The binder covers a patch of helix, strand and loop on the AP complex sigma subunit from Parabasalia. It is a 90-residue minibinder that meets this surface mainly with its second and third helices. Structures and changes in binding alike are computed here, not measured.

Target sequence: MIYGFFVINENGDIRLARAYVEMSQETRNRLAHEVFRMVSTRASNLCNILPGDGITSYEFQRKVSIVYRAYASLFVITVVDECENPLAMLDIIHTFVEVLNGCFKDVSEVQLAFNPDKALQVLDSLINGGLIFETQTDVALSRLAEENAQDKRFGIKMNIPAK

Starting design, the first running best: GITPELMREFLKLAIKYLENQDPDDFMVRMDLRDTRMMLAILEDGDDDEDADELLQEAVQHAYVMARVAMRRGEDEALKKVARKLLEAAQ

Folding the sequences together gives this model.
């Protein structure tokens, strides 16, 4: 199970946050900042999977790991239990960024800051209730396009590069 | 498991594939940068102090890129090596 999914910039600003276990918004934000501090002090070429037993912001009922990747100035950070394959989580993180890149003509931190509901919609196209239900980028993009057929702000193109 | 030889073979093919993609695409730029960095780590050999952790980073990146290669389906040579890599990862 996935317990948390966070997108946080290099300054510690939260751009996207989902908790899939019950917690207050304040606790969720403390957890996001705590896991950011744990990952942001690591060298860029170190392993992207680390134990979560140092987390103090929330008492998990199961052993957790932190699985993350950095994309330019953004950290995509997940908190998962031992039932999740960490390599599969790295693949889902990459797929999430791919779907973001397809939904935003120029995926960037600024776009996420101004469009948090669109970014959450992308996340929700892959993960529901802490469970992965979609792993294919093109399927997620097609579903998002159908859901937003009347919303011209939601321009989905697979071939236009982000800067 | 995944051998350094299999990873080097795959990463070299992935770089050639990415170099033929749109250089202005954010995902292409990030994947190419990271794939080149992982290949350089493997080719530098064994700095003993961090060797195991660096190898784990390369394995993680190669796994993700192999999954991407299978999803895109555009390069049969890349997919062939990606399949071997994913099978070895089980």
């Amino acid at each position: 199970m996935i317990y948390g999914f966070f997108v946080i910039n290099e300054n510690g600003d939260i751009r996207l946050a989902r908790a899939y276990v019950e917690m207050s918004q304040e606790t969720r934000n403390r957890l996001a900042h705590e896991v950011f501090r744990m990952v942001s002090t690591r060298a860029s070429n170190l392993c992207n999977i680390l134990p979560g037993d140092g987390i103090t912001s929330y008492e998990f009922q199961r052993k957790v790991s932190i699985v993350y990747r950095a994309y330019a100035s953004l950290f995509v950070i997940t908190v998962v239990d031992e039932c999740e394959n960490p390599l599969a989580m790295l693949d889902i993180i990459h797929t999430f960024v791919e779907v973001l890149n397809g939904c935003f003509k120029d995926v960037s931190e600024v776009q996420l800051a101004f469009n948090p509901d669109k970014a959450l919609q992308v996340l929700d196209s892959l993960i529901n209730g802490g469970l992965i239900f979609e792993t294919q980028t093109d399927v997620a993009l097609s579903r998002l396009a159908e859901e937003n057929a009347q919303d011209k702000r939601f321009g989905i193109k697979m071939n236009i590069p982000a800067k | 498991g995944i051998t350094p030889e299999l990873m080097r073979e795959f990463l070299k093919l992935a770089i050639k594939y990415l170099e033929n993609q749109d250089p202005d695409d954010f995902m292409v730029r990030m994947d190419l940068r990271d794939t080149r960095m992982m290949l350089a780590i493997l080719e530098d050999g064994d700095d003993d102090e961090d060797a195991d952790e660096l190898l784990q980073e390369a394995v993680q990146h190669a796994y993700v890129m192999a999954r991407v290669a299978m999803r895109r389906g555009e390069d049969e040579a890349l997919k062939k090596v990606a399949r071997k890599l994913l099978e070895a990862a089980q």

Claim: D24L/V64Q/V68I is predicted to bind better than the running best. Agree or disagree?

Result: Disagree; predicted binding is far worse, with no reliable placement on the target. Loop residue 24 has no stable contact to lose, but in helix 3, V64 rests against target L90 and H94, and V68 against H94. A polar glutamine may suit that spot poorly, though the mutations cannot be separated.

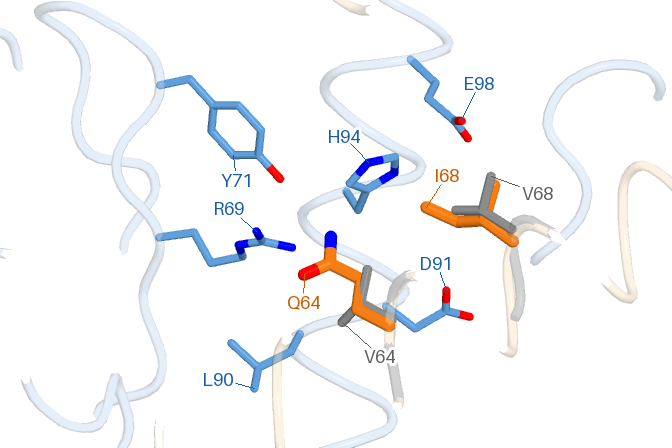
V64Q and V68I overlaid on the earlier pose near target L90 and H94, with old side chains gray, new ones orange and target residues blue. These views use one predicted model apiece and draw its polar contacts as dashes; a bond that most other predictions lack is treated as absent in the text.

True or false: F26A/D34W/V64I would boost predicted affinity.

Result: False; it falls steeply, and the binding mode becomes uncertain. In helix 2, alanine removes the ring that meets target Y71, A72 and V107, and tryptophan removes the charge paired with target R69. Isoleucine adds bulk beside target L90 and H94. Any of these could contribute.

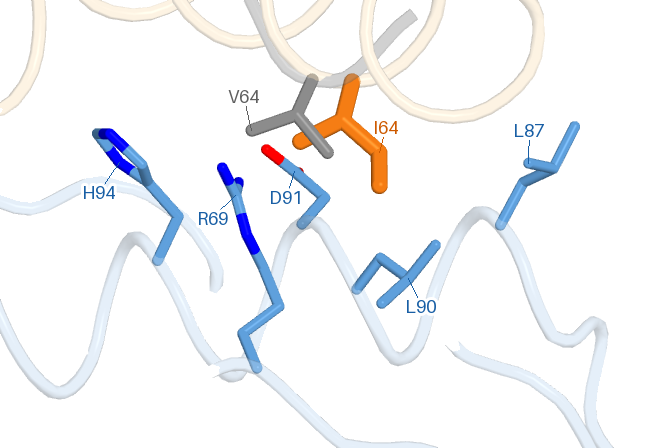
V64I overlaid on the earlier pose near target R69, L90 and H94.

How does Q60E stack up against the running best on predicted binding?

Result: Ahead of it, so Q60E is carried forward. In helix 3, glutamine hydrogen-bonds to the backbone of target N48 and lies against I49, L87 and L90. Glutamate keeps all this, adds a hydrogen bond to N48 and packs against target C47 and N48. The closer fit to this loop plausibly outweighs binder V68 easing away from target H94.

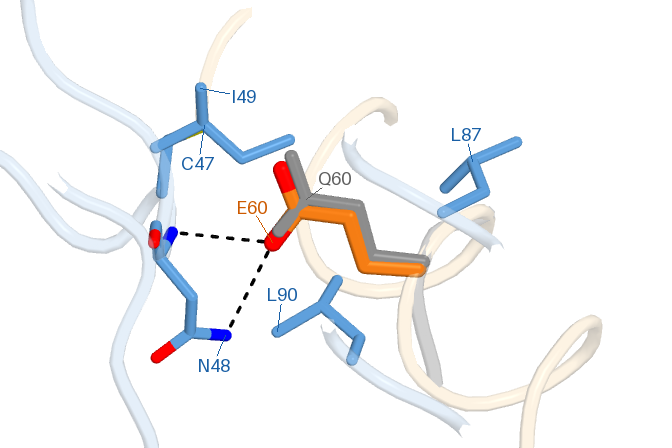
Q60E among target C47, N48, I49, L87 and L90.

Would dropping R67Y from the panel mean missing a predicted better binder?

Result: No; modelled binding declines sharply, leaving no dependable pose. R67, in helix 3, lies against target D91 and forms a salt bridge with it. Tyrosine cannot supply the positive charge, which likely explains the loss.

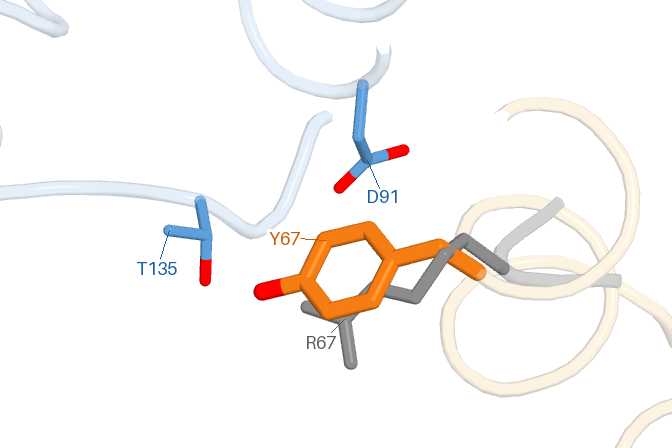
R67Y overlaid on the earlier pose near target D91 and T135.

Is predicted binding enhanced by R71H?

Result: No, greatly diminished. From helix 3, arginine bridges target D91 and E98 and hydrogen-bonds to T95. Histidine, shorter and mostly neutral, only rests on target Q136, and binder E60 also loses a hydrogen bond to target N48. New packing by binder F26 and V68 apparently cannot replace the charge pairs.

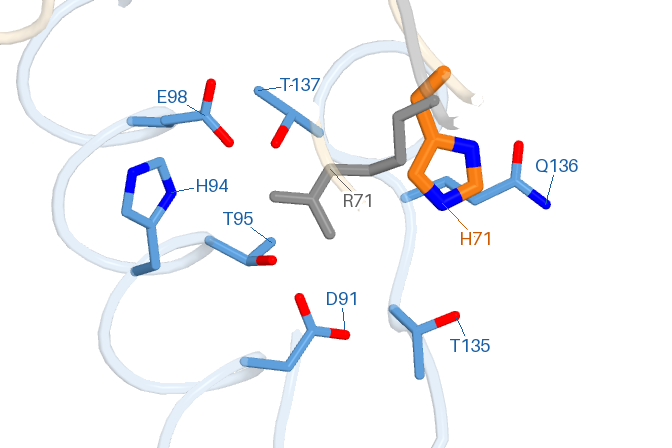
R71H with target D91, T95, E98 and Q136.

Is V68Q predicted to strengthen or weaken binding?

Result: To weaken it greatly. Valine only grazes target H94 and E98, whereas glutamine hydrogen-bonds to both and to T95. However, binder R71 loses its salt bridge to E98, and binder D31 ends up near that same negative charge. The new hydrogen bonds seem to come at the cost of more valuable electrostatics.

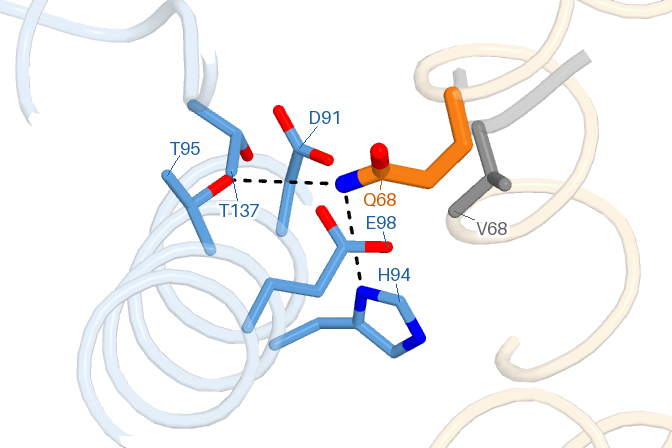
V68Q beside target H94, T95 and E98.

Claim: F26Y/L54F/R71E is expected to bind better than the running best. Agree or disagree?

Result: Disagree; it is expected to bind far worse, and no trustworthy complex emerges. Glutamate at 71 would face acidic target D91 and E98, a plausible source of repulsion. Tyrosine adds a hydroxyl near target Y71, A72 and V107, while L54 in helix 3 has no lasting contact to give up. Their shares of the loss are unknown.

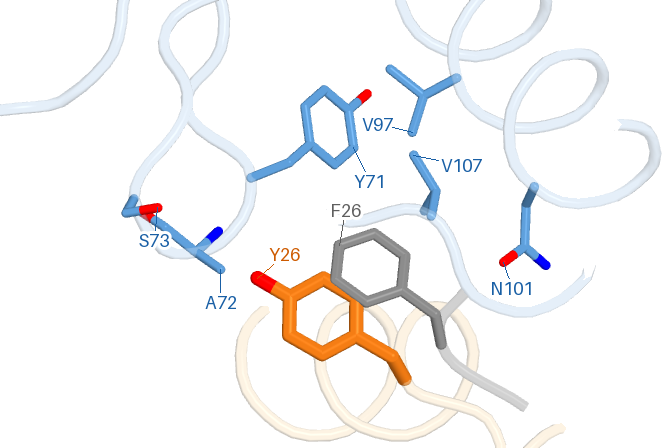
F26Y overlaid on the earlier pose near target Y71, A72 and V107.

True or false: M27F/D34N/E57L would raise computed affinity.

Result: False; it goes far down. In helix 2, phenylalanine keeps methionine's contacts with target H94, V97, E98 and N101 and adds Y71, but neutral N34 gives up the salt bridge to target R69. In helix 3, residue 57 shifts from target L46 to N45. Binder D25, F26 and M30 lose contacts with target N101, V107 and A72, respectively. The rigid ring may dislodge its neighbors, though it is not tested alone.

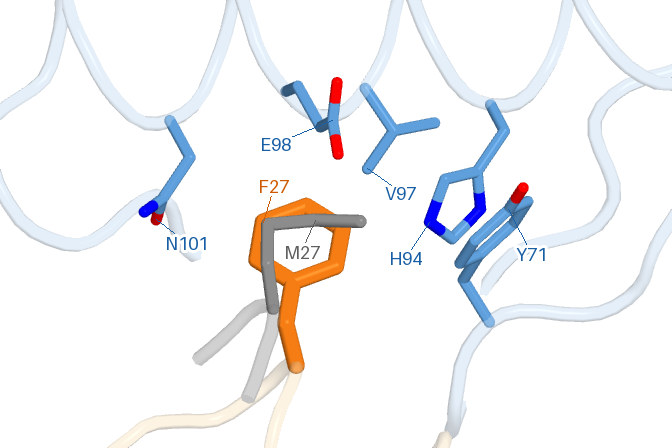
M27F against target Y71, H94, V97, E98 and N101.

Where does F26E/E60L/Y63T stand against the running best on predicted binding?

Result: Far behind, without a credible pose. Residue 26 brings a charge to a largely nonpolar patch, leucine at 60 cannot hydrogen-bond to target N48, and threonine shortens the helix 3 side chain that covers target L87. All are plausible costs.

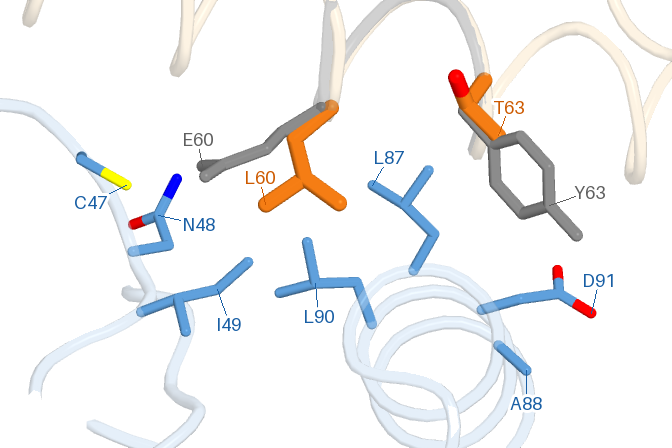
E60L and Y63T overlaid on the earlier pose near target N48, L87 and L90.

Would leaving out E60I mean overlooking a predicted better binder?

Result: No; predicted binding declines. Isoleucine retains only the contact with target L87, losing the N48 hydrogen bonds and the packing against C47, N48, I49 and L90. Binder F26 and V68 gain some packing, but position 60 appears to need reach and a polar tip.

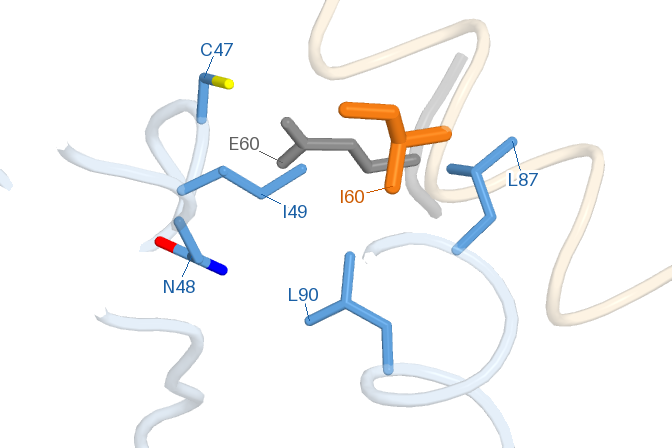
E60I with target C47, N48, I49, L87 and L90.

Does E53R/E57A/R72Y enhance modelled binding?

Result: No, it is much diminished, and the placement is uncertain. In helix 3, E53 and E57 both touch target L46, E53 hydrogen-bonds to the C47 backbone, and R72 merely brushes target E98. Reversing the charge at 53, near target R42, is one possible cause.

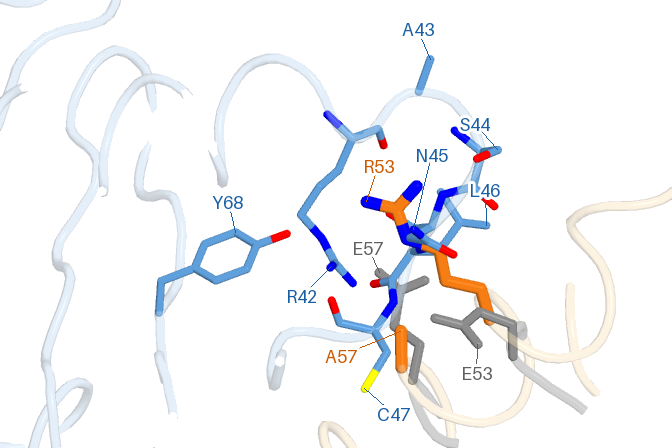
E53R and E57A overlaid on the earlier pose near target R42, L46 and C47.

Is F26L predicted to tighten or loosen binding?

Result: To loosen it severely, with no convincing pose. Leucine is hydrophobic too, but smaller and not flat. This lone mutation suggests that the patch formed by target Y71, A72 and V107 needs phenylalanine's size and shape.

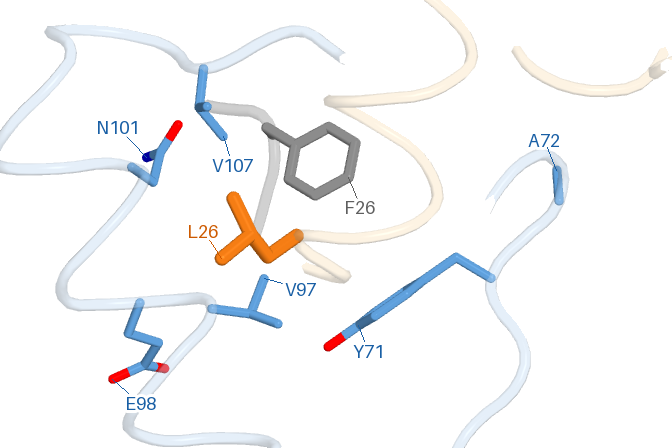
F26L overlaid on the earlier pose near target Y71, A72 and V107.

Claim: D31Y/E53M/E60Q improves on the running best in predicted binding. Agree or disagree?

Result: Disagree; it is predicted to be far worse and cannot be placed reliably. A bulky ring replaces the helix 2 aspartate that hydrogen-bonds to target H94, residue 53 loses its charge beside the target loop, and the earlier gain at 60 is undone. The starting design binds in the model with Q60, so that reversion is unlikely to explain everything.

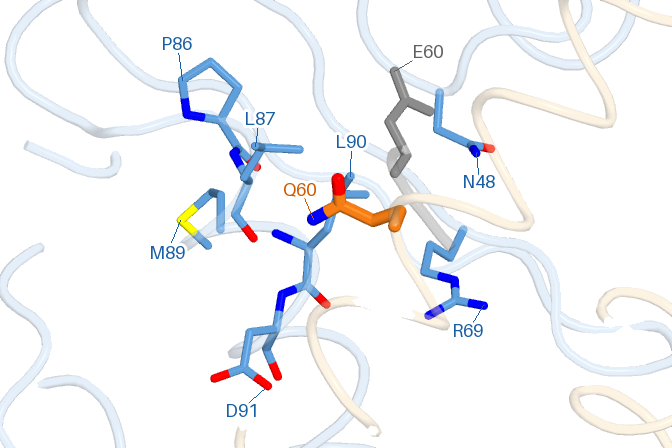
E60Q overlaid on the earlier pose near target N48, L87 and L90.

True or false: M30H would boost predicted affinity.

Result: True, it goes up, and M30H joins Q60E in the running best. In helix 2, methionine touches target A72, whereas histidine lies against target Y71. A compact polar ring may suit this aromatic residue and the neighboring strand backbone better than a flexible chain does.

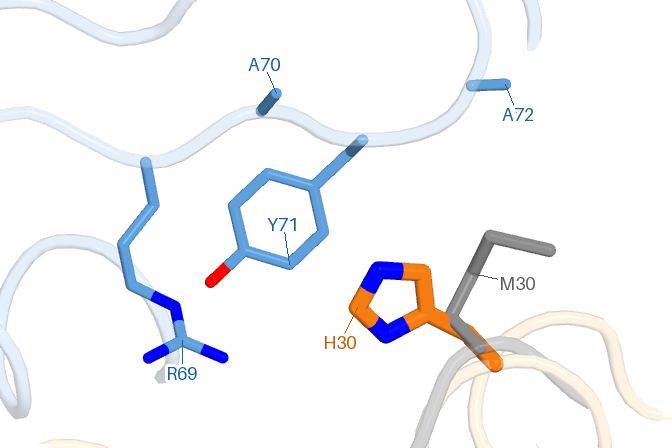
M30H beside target A70, Y71 and A72.

How does L54M/E57A/V68A compare with the running best on computed binding?

Result: Ahead of it, and all three are kept. M54 maintains leucine's contact with target N45, residue 57 moves from N45 to L46, and A68 still only skims target H94 and E98. Binder M37 and D50 now reach target S44 and L46, and E53 forms a backbone-to-backbone hydrogen bond with target C47, although E60 gives up one hydrogen bond to target N48. Smaller side chains may let the loop settle closer, but no single mutation can take the credit.

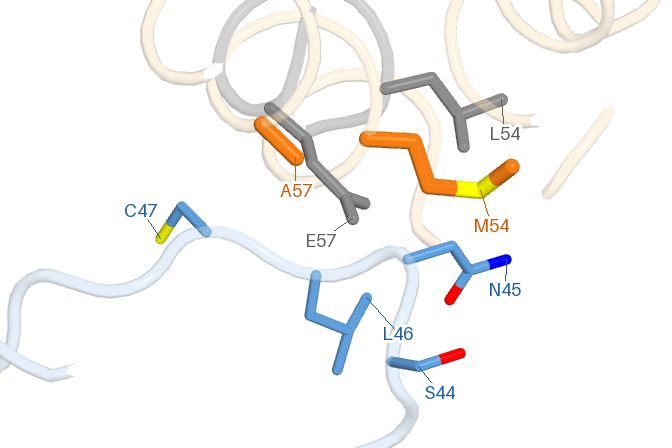
L54M and E57A along target S44, N45, L46 and C47.

The best design overall carries M30H/L54M/E57A/Q60E/V68A. It is predicted to bind far better than the start, with a confidently modelled interface.

Final sequence: GITPELMREFLKLAIKYLENQDPDDFMVRHDLRDTRMMLAILEDGDDDEDADEMLQAAVEHAYVMARAAMRRGEDEALKKVARKLLEAAQ

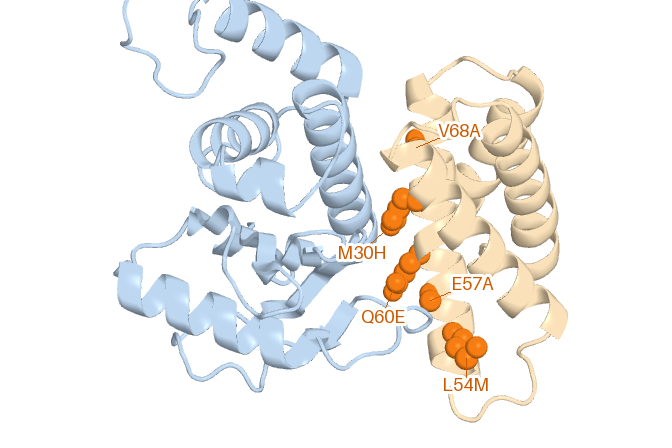
The final complex, with the target pale blue, the binder pale orange and side chains changed from the start as orange spheres.

For this target, the predictions favor phenylalanine at binder position 26 against target Y71, A72 and V107, and arginines at 67 and 71 against the acidic face carrying target D91 and E98. They favor glutamate at 60, reaching the target N48 backbone, and histidine at 30, which in the final model touches target Y71 and hydrogen-bonds to the A70 backbone. Binder M27, D31, Y63 and V64 cover the target helix, and E53 pairs with target R42, though none is tested alone. M54, A57 and A68 are favored as a set.

The predictions argue against shrinking the ring at 26, replacing either arginine with an uncharged ring, putting a branched hydrophobic residue at 60, or placing glutamine at 68, where extra hydrogen bonds come with the loss of a neighboring salt bridge.